User: Which surface does this nanobody cover on its target, a Bacillaceae sigma factor or possibly one domain of it?

Target: MDLDEAYRLYVNDLYRYLYSLSKSHFTAEDLVQESYYKAFLYMEDYEIKNIKTWLFKVAYHAFIDWQRRISGWCFMKRR

Starting nanobody: EVQLVESGGGLVQAGGSLRLSCAASGFTVSSRHNYWYRQAPGKEREWVAAITTNGSINYADSVKGRFTISRDNSKNTVYLQMNSLKPEDTAVYYCNVRQFARGRGLLHYWGQGTQVTVSS

Structure prediction before any mutation:
């Protein structure tokens, strides 16, 4: 199954998951796109055995990265 | 409505350079990840380069060190600078953006393509 097929099957579930975390439609939509990009780059070099589970893991990490960016503004974290 | 128009293709000698442009309308180029693809005759379309909303850049291995993606927000345009061109770079080059639309899924928008021909 390629990434576009997987997204066709799961993107609405990914969106609902990211919305439940972010409480923002704009943020959820942006994170769906960011999750696609992260998955796209990974799959250039690696084969994915369980793509549904992996996509939700990627989506969670995209949310965590987003959350760190907004909370890090007050502390100026550059690591 | 999202539209992408590529330009800058042409015939060039091996070792030469070209700069492709992708003029966008219907969205701001910095608000989406922007991708370049190419398709050689008889082959599948392949990814070449991408620039993200936050400015991160990635390249396919076959073009690293030779191609540079960039964008100019004041012109709403994405560029692909192609140096040290080889005959195997001969292809139609396409720009692409992707957008999630609730109720419709992940949408792809493509330009019409611009032909690049590299002679030996």
């Amino acid at each position: 199954m390629d990434l576009d097929e997987a997204y066709r099957l799961y993107v609405n579930d990914l969106y609902r998951y990211l919305y439940s975390l972010s409480k923002s439609h704009f943020t959820a939509e942006d994170l769906v796109q960011e999750s696609y990009y992260k998955a796209f780059l990974y799959m250039e070099d690696y084969e994915i055995k369980n793509i549904k589970t992996w996509l939700f893991k990627v989506a969670y990490h995209a949310f965590i990265d987003w959350q760190r960016r907004i909370s890090g503004w007050c502390f100026m974290k550059r690591r | 409505e999202v539209q992408l128009v590529e330009s800058g293709g042409g015939l060039v000698q091996a070792g030469g350079s070209l700069r492709l442009s992708c003029a966008a309308s219907g969205f701001t180029v910095s608000s989406r990840h922007n991708y370049w693809y190419r398709q050689a005759p008889g082959k599948e379309r392949e990814w070449v380069a991408a620039i993200t909303t936050n400015g991160s850049i990635n390249y396919a291995d076959s073009v690293k060190g030779r191609f540079t993606i960039s964008r100019d927000n004041s012109k709403n345009t994405v560029y692909l600078q192609m140096n040290s061109l080889k005959p195997e770079d001969t292809a139609v080059y396409y720009c692409n953006v992707r957008q999630f639309a609730r109720g419709r899924g992940l949408l792809h928008y493509w330009g019409q393509g611009t032909q690049v021909t590299v002679s030996s």

Reply: It covers a helical surface where aromatic and aliphatic side chains lie among polar and acidic ones. All structures and binding changes here come from computed predictions of each variant's interface, not from measurement. Each candidate carries swaps in the binder and is compared with the template, the best design so far.

User: What does H33Y+H108Q do?

Reply: The binder's His33, in CDR1, hydrogen-bonds to target Glu34 and rests against target Tyr37; its His108, in CDR3, grazes target Asp4 and Tyr36. The candidate ranks better and becomes the template. Tyr33 lies against target Gln33 and Tyr37, and Gln108 hydrogen-bonds to Asp4. Either the larger ring or the new bond could be responsible.

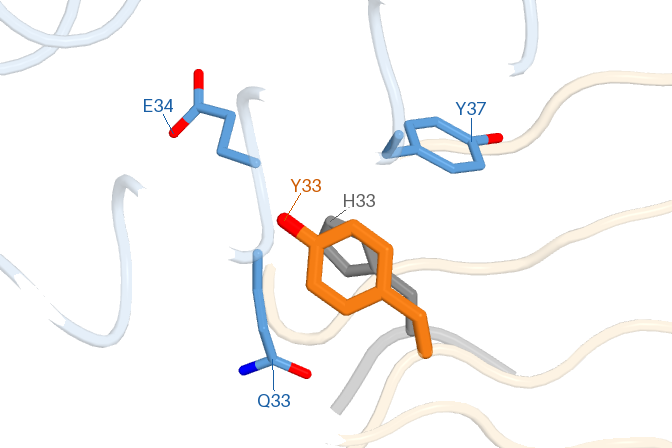
H33Y, with the old side chain gray, the new one orange, and target Gln33, Glu34 and Tyr37 blue. These views use one predicted model apiece and draw its polar contacts as dashes; the discussion ignores those that don't recur across predictions.

User: And Y35W+L107V?

Reply: Tyr35 in CDR1 touches target Tyr37 and Phe40, while Leu107 in CDR3 has no consistent partner. The calculation favors this pair, and both swaps carry forward. Trp35 adds target Tyr36, and Val107 stays unengaged. The broader indole probably covers this aromatic patch more fully.

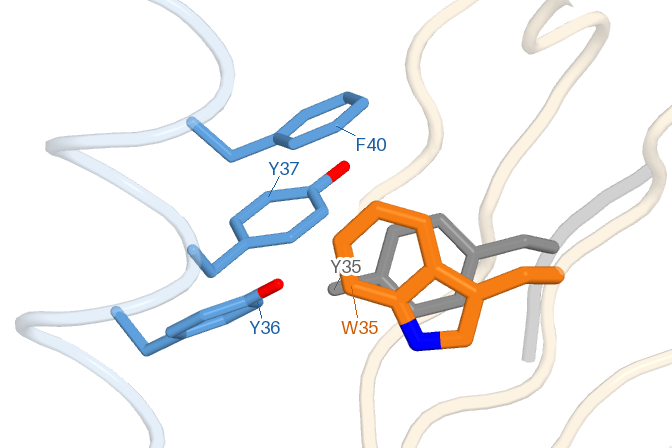
Y35W beside target Tyr36, Tyr37 and Phe40.

User: What about R98W+R104G?

Reply: In CDR3, Arg98 leans on target Tyr36 and hydrogen-bonds to it; Arg104 makes no lasting contact. This ranks far worse. Trp98 meets target Tyr7, Gln33 and Tyr36, but the binder shifts and its Arg102 loses a salt bridge to target Glu29. Added bulk or glycine's flexibility may disturb the loop.

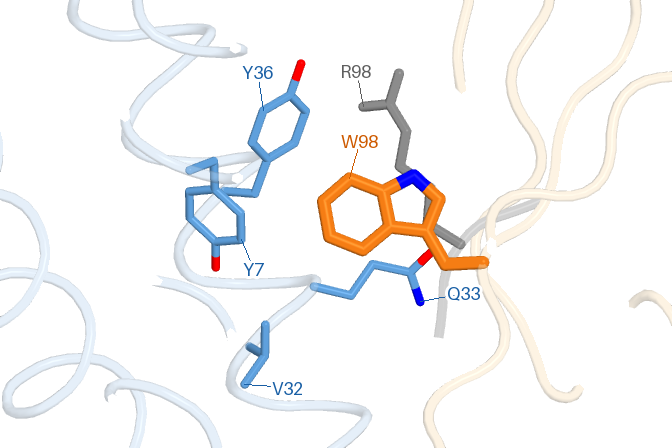
R98W with target Tyr7, Val32, Gln33 and Tyr36, the old binder overlaid on the new pose.

User: How does S31T+R98W fare?

Reply: Ser31 in CDR1 has no regular partner, and Arg98 bonds to target Tyr36. The pair is strongly disfavored by the calculation. Thr31 brushes target Asp30 and Gln33, Trp98 touches Tyr36 without the bond, and binder Arg102 loses its hydrogen bond to target His25. The repetition suggests that tryptophan at 98 unsettles CDR3, though it never appears alone.

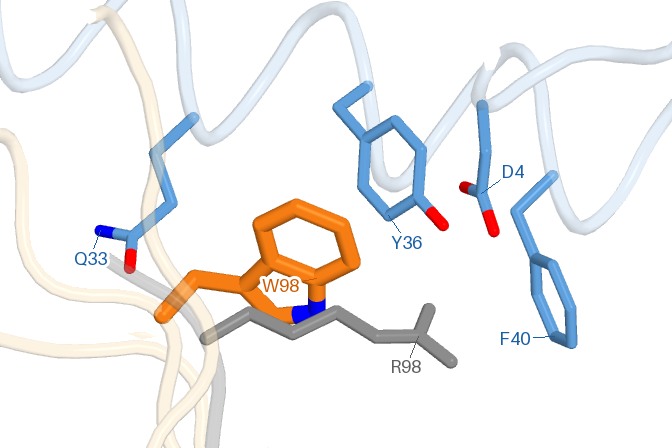
R98W among target Asp4, Gln33, Tyr36 and Phe40.

User: What happens with N58T+R104G?

Reply: Asn58 in CDR2 hydrogen-bonds to target Tyr37 and sits against both it and Leu41; binder Arg104 is unengaged. The swaps are predicted to destabilize the complex greatly. Thr58 keeps only Leu41, binder Ala50 also loses Tyr37, and Gly104 skims target Asn12. Threonine may be too short for the bond, although the glycine could contribute.

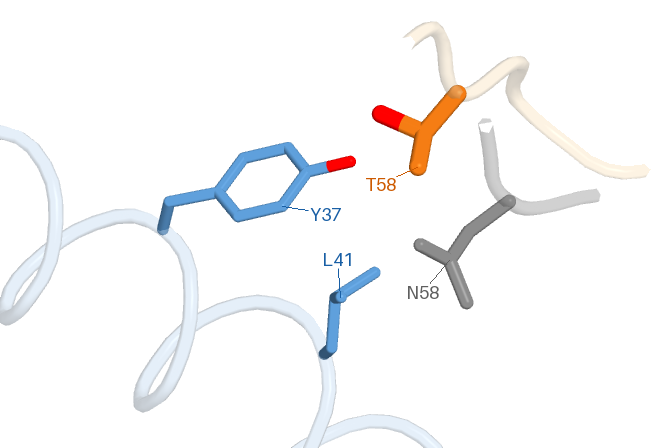
N58T next to target Tyr37 and Leu41.

User: And W35S+S56N?

Reply: Trp35 spans target Tyr36, Tyr37 and Phe40, while Ser56 in CDR2 just reaches Tyr37. The candidate ranks much worse. No reliable placement emerges, so new contacts cannot be read, but little serine would presumably leave the aromatic patch uncovered.

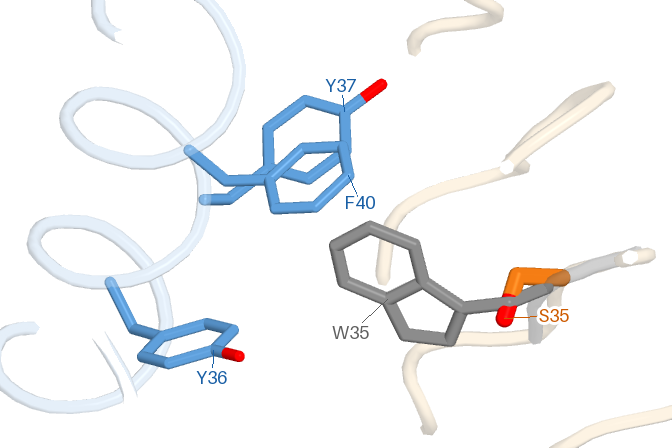
W35S overlaid on the earlier pose, with target Tyr36, Tyr37 and Phe40.

User: What does W35Y+Q108E give?

Reply: Trp35 covers that same patch, and Gln108 bonds to target Asp4. The calculation disfavors the change. Tyr35 misses target Tyr36, while Glu108 gains a salt bridge to target Arg8 but puts its negative charge near Asp4. Lost coverage, repulsion or both may outweigh the bridge.

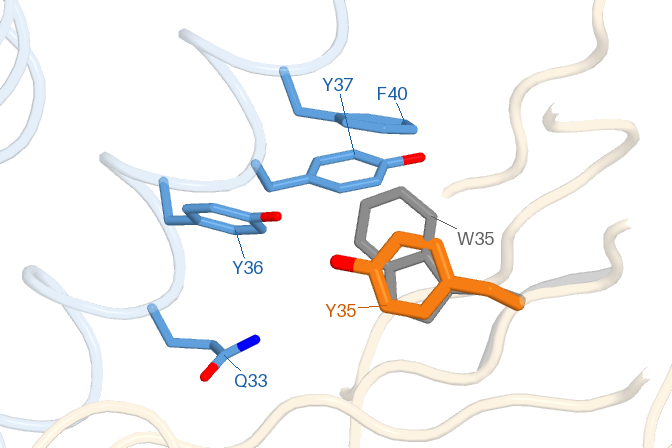
W35Y against target Gln33, Tyr36, Tyr37 and Phe40.

User: How about N58I+R102G?

Reply: Asn58 bonds to target Tyr37. Arg102 in CDR3 lies along target Tyr15, hydrogen-bonds to His25 and pairs with Glu29's charge. This ranks far worse, with no dependable pose. Neither replacement side chain can form those polar links, which plausibly explains the drop.

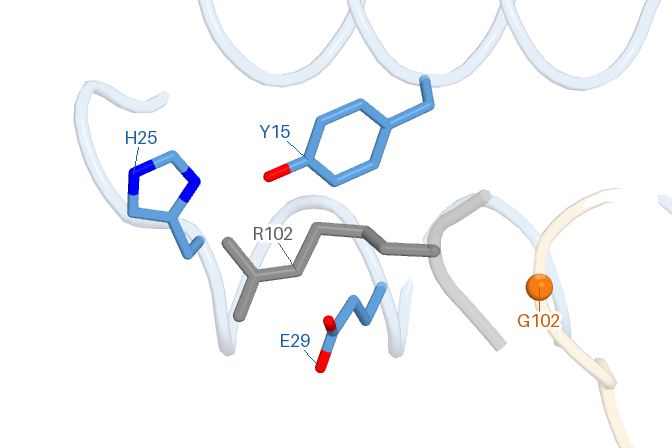
R102G overlaid on the earlier pose, with target Tyr15, His25 and Glu29.

User: And Y33H+R98G?

Reply: Tyr33 contacts target Gln33 and Tyr37, and Arg98 holds target Tyr36. A large destabilization is predicted, and the binder's position is uncertain. Shrinking both side chains may remove too much from the middle of the interface.

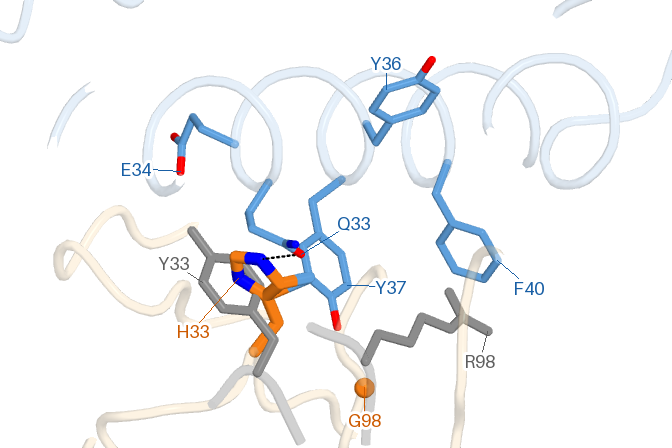
Y33H+R98G with target Gln33, Glu34, Tyr36, Tyr37 and Phe40.

User: What about Y33H+G105R?

Reply: Tyr33 again starts against target Gln33 and Tyr37, while Gly105 in CDR3 grazes target Val11. The calculation heavily disfavors this candidate and settles on no clear pose. Histidine is accommodated in the starting design, so crowding by Arg105 may be part of the problem.

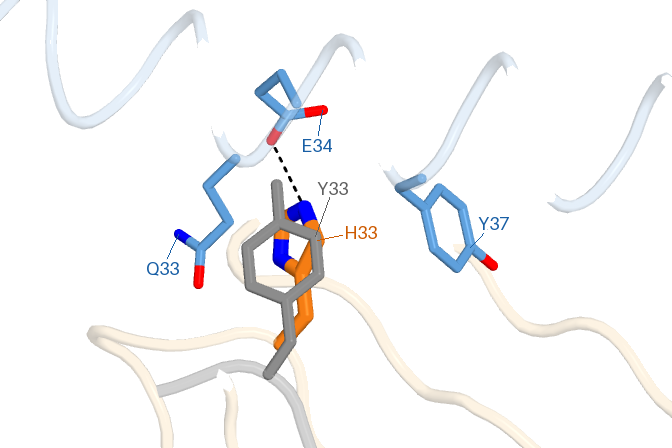
Y33H near target Gln33, Glu34 and Tyr37.

User: What comes of R98W+R102P?

Reply: Arg98 engages target Tyr36, and Arg102 engages target Tyr15, His25 and Glu29. The result ranks worse. In a shifted pose, Trp98 reaches target Tyr7, Val11, Val32, Gln33 and Tyr36, but Pro102 holds nothing consistently and binder Trp35 loses Tyr36. Binder Arg32 takes over the bridge to Glu29, apparently without making up the losses.

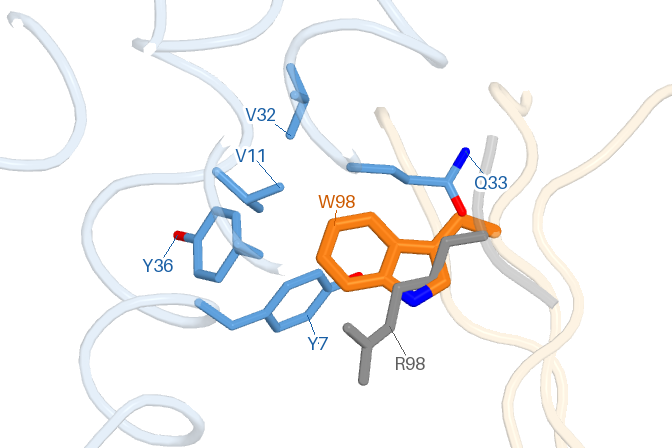
R98W with target Tyr7, Val11, Val32, Gln33 and Tyr36, the old binder overlaid on the new pose.

User: And Y33L+R102Y?

Reply: Tyr33 rests on target Gln33 and Tyr37; Arg102 links to target His25 and Glu29 beside Tyr15. These swaps are predicted to destabilize the complex substantially. Leu33 retains only Gln33, and Tyr102 lies against target Asn12 and Tyr15. Losing both an aromatic contact and a charge pair is the likely cost.

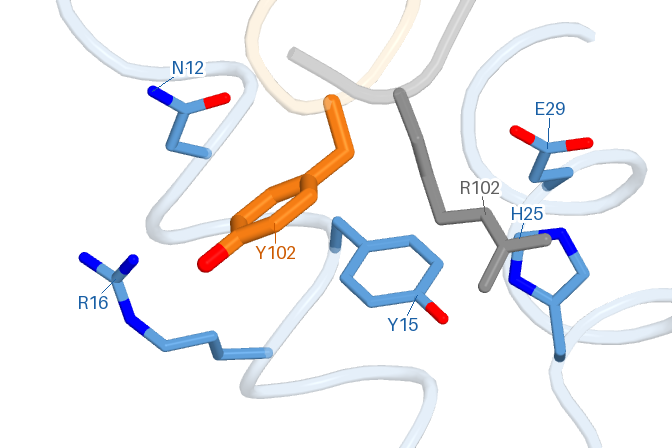
R102Y among target Asn12, Tyr15, Arg16, His25 and Glu29.

User: How does W35N+A50W do?

Reply: Trp35 covers the target's aromatic patch, where Ala50 of CDR2 also touches Tyr37. It ranks far worse, and no trustworthy arrangement appears. A ring at 50 may crowd the site without replacing the one removed from 35.

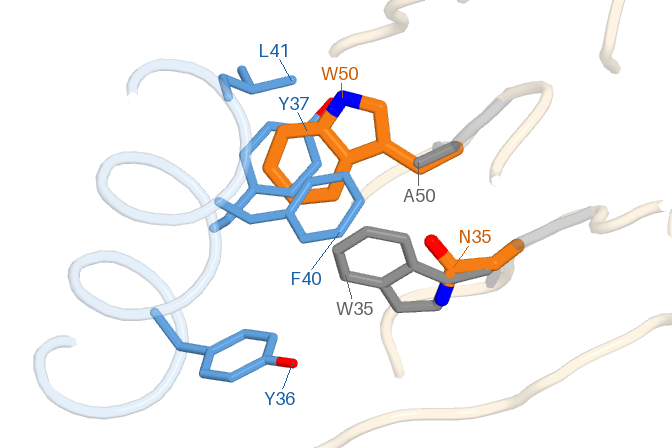
W35N+A50W overlaid on the earlier pose, with target Tyr36, Tyr37, Phe40 and Leu41.

User: What about W35L+R98L?

Reply: Both original residues touch target Tyr36, and Trp35 also meets Tyr37 and Phe40. The pair is sharply disfavored by the calculation. The binder moves, leaving Leu35 only brushing target Phe40 and Leu41, with Leu98 against Phe40. Hydrophobicity alone seems insufficient to keep it aligned.

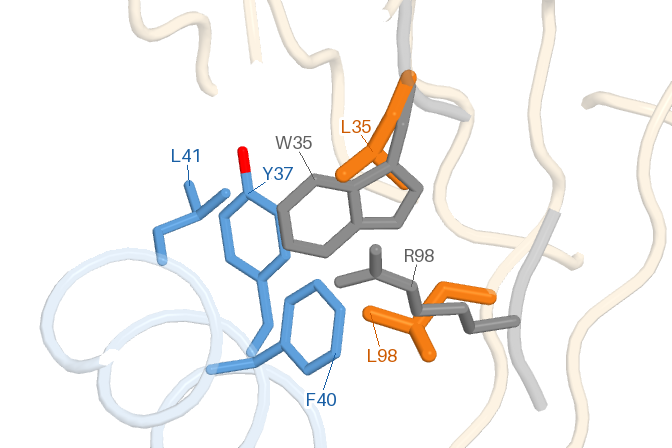
W35L+R98L with target Tyr37, Phe40 and Leu41, the old binder overlaid on the new pose.

User: And W35Y+F100W?

Reply: Trp35 sits on the aromatic patch, and Phe100 in CDR3 touches target Val11, Tyr15, Glu29 and Val32. The candidate ranks about level, so the template stays. Tyr35 gives up target Tyr36, while Trp100 meets target Tyr7, Arg8, Val11 and Tyr36 and makes a backbone hydrogen bond with Gln33. One swap may offset the other.

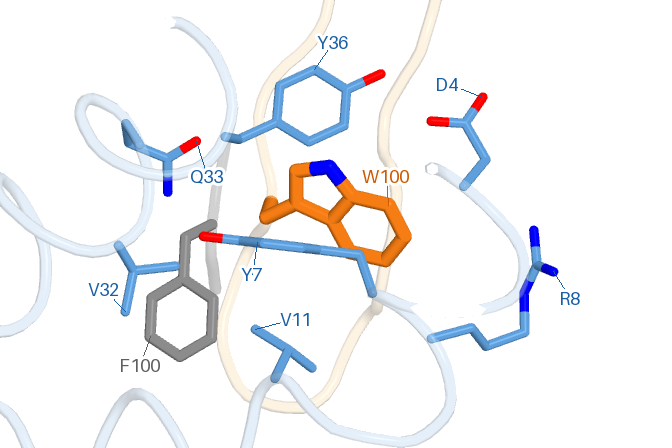
F100W with target Asp4, Tyr7, Arg8, Val11, Val32, Gln33 and Tyr36.

User: What does N58W+Q99Y do?

Reply: Asn58 bonds to target Tyr37 beside Leu41, and Gln99 in CDR3 skims target Gln33. This ranks much worse and yields no convincing pose. Every candidate replacing Asn58 so far falls steeply, suggesting that its small amide fits especially well, though a second swap always accompanies it.

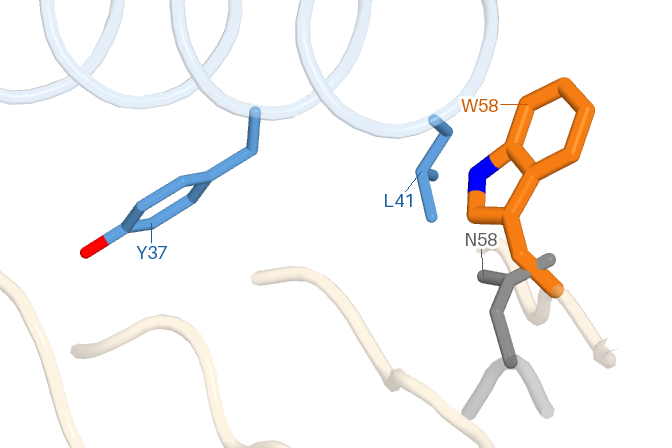
N58W beside target Tyr37 and Leu41.

User: How about R98T+L106W?

Reply: Arg98 and its CDR3 neighbor in space, Leu106, both touch target Tyr36, the arginine with a hydrogen bond. The pair is predicted to stabilize the complex and enters the template. Thr98 only grazes target Gln33, but Trp106 spreads over target Tyr7, Val11, Val32, Gln33 and Tyr36. Trp98 reaches this same, largely hydrophobic patch in a shifted pose; from 106, the ring covers it with the other main contacts intact. The smaller threonine may make room, though neither swap is isolated.

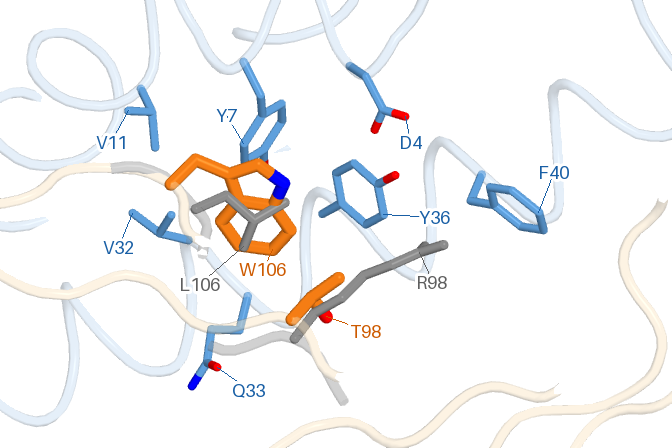
R98T+L106W with target Asp4, Tyr7, Val11, Val32, Gln33, Tyr36 and Phe40.

User: And R32K+W106V?

Reply: Arg32 in CDR1 has no stable partner, while Trp106 covers the patch around target Val11 and Tyr36. The calculation strongly disfavors this candidate and leaves its placement unresolved. Since lysine preserves the charge, valine's much smaller surface is the likelier cause.

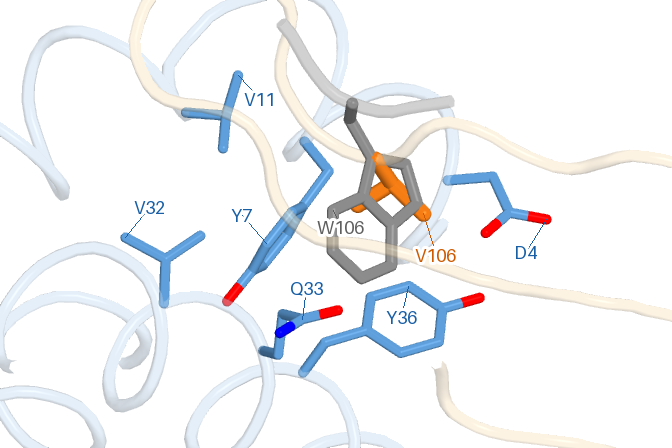
W106V overlaid on the earlier pose, with target Asp4, Tyr7, Val11, Val32, Gln33 and Tyr36.

User: Which design is best overall, and what does this target want?

Reply: The best carries H33Y+Y35W+R98T+L106W+L107V+H108Q. It ranks far better than the start, with moderate confidence in its predicted interface.

Final nanobody: EVQLVESGGGLVQAGGSLRLSCAASGFTVSSRYNWWYRQAPGKEREWVAAITTNGSINYADSVKGRFTISRDNSKNTVYLQMNSLKPEDTAVYYCNVTQFARGRGWVQYWGQGTQVTVSS

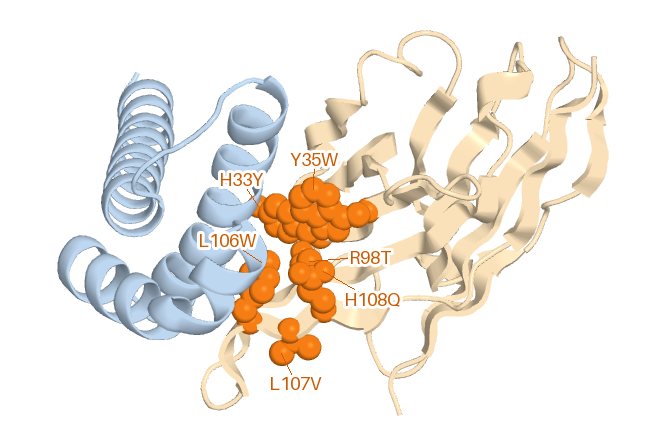
The final complex, target pale blue and binder pale orange, with side chains changed from the start as orange spheres.

The predictions favor broad aromatic side chains at particular binder positions. Tyr33 and Trp35 together cover target Tyr36, Tyr37 and Phe40, supported by the binder's framework Tyr37 and Trp47 and its small Ala50 and Thr52. In CDR3, Trp106 and Phe100 share the surface around target Val11 and Val32.

They also favor matched polar partners around those rings: Asn58's amide for target Tyr37, Arg102's positive side chain for target His25 and Glu29, and neutral Gln108 for target Asp4. Position 98 can be small when paired with Trp106.

Because swaps come in pairs, individual effects remain inferences. Still, the predictions argue against nonaromatic residues at 35, shrinking 33 or 106, tryptophan at 50 or 98, replacing Asn58 or Arg102, and placing a negative charge beside target Asp4.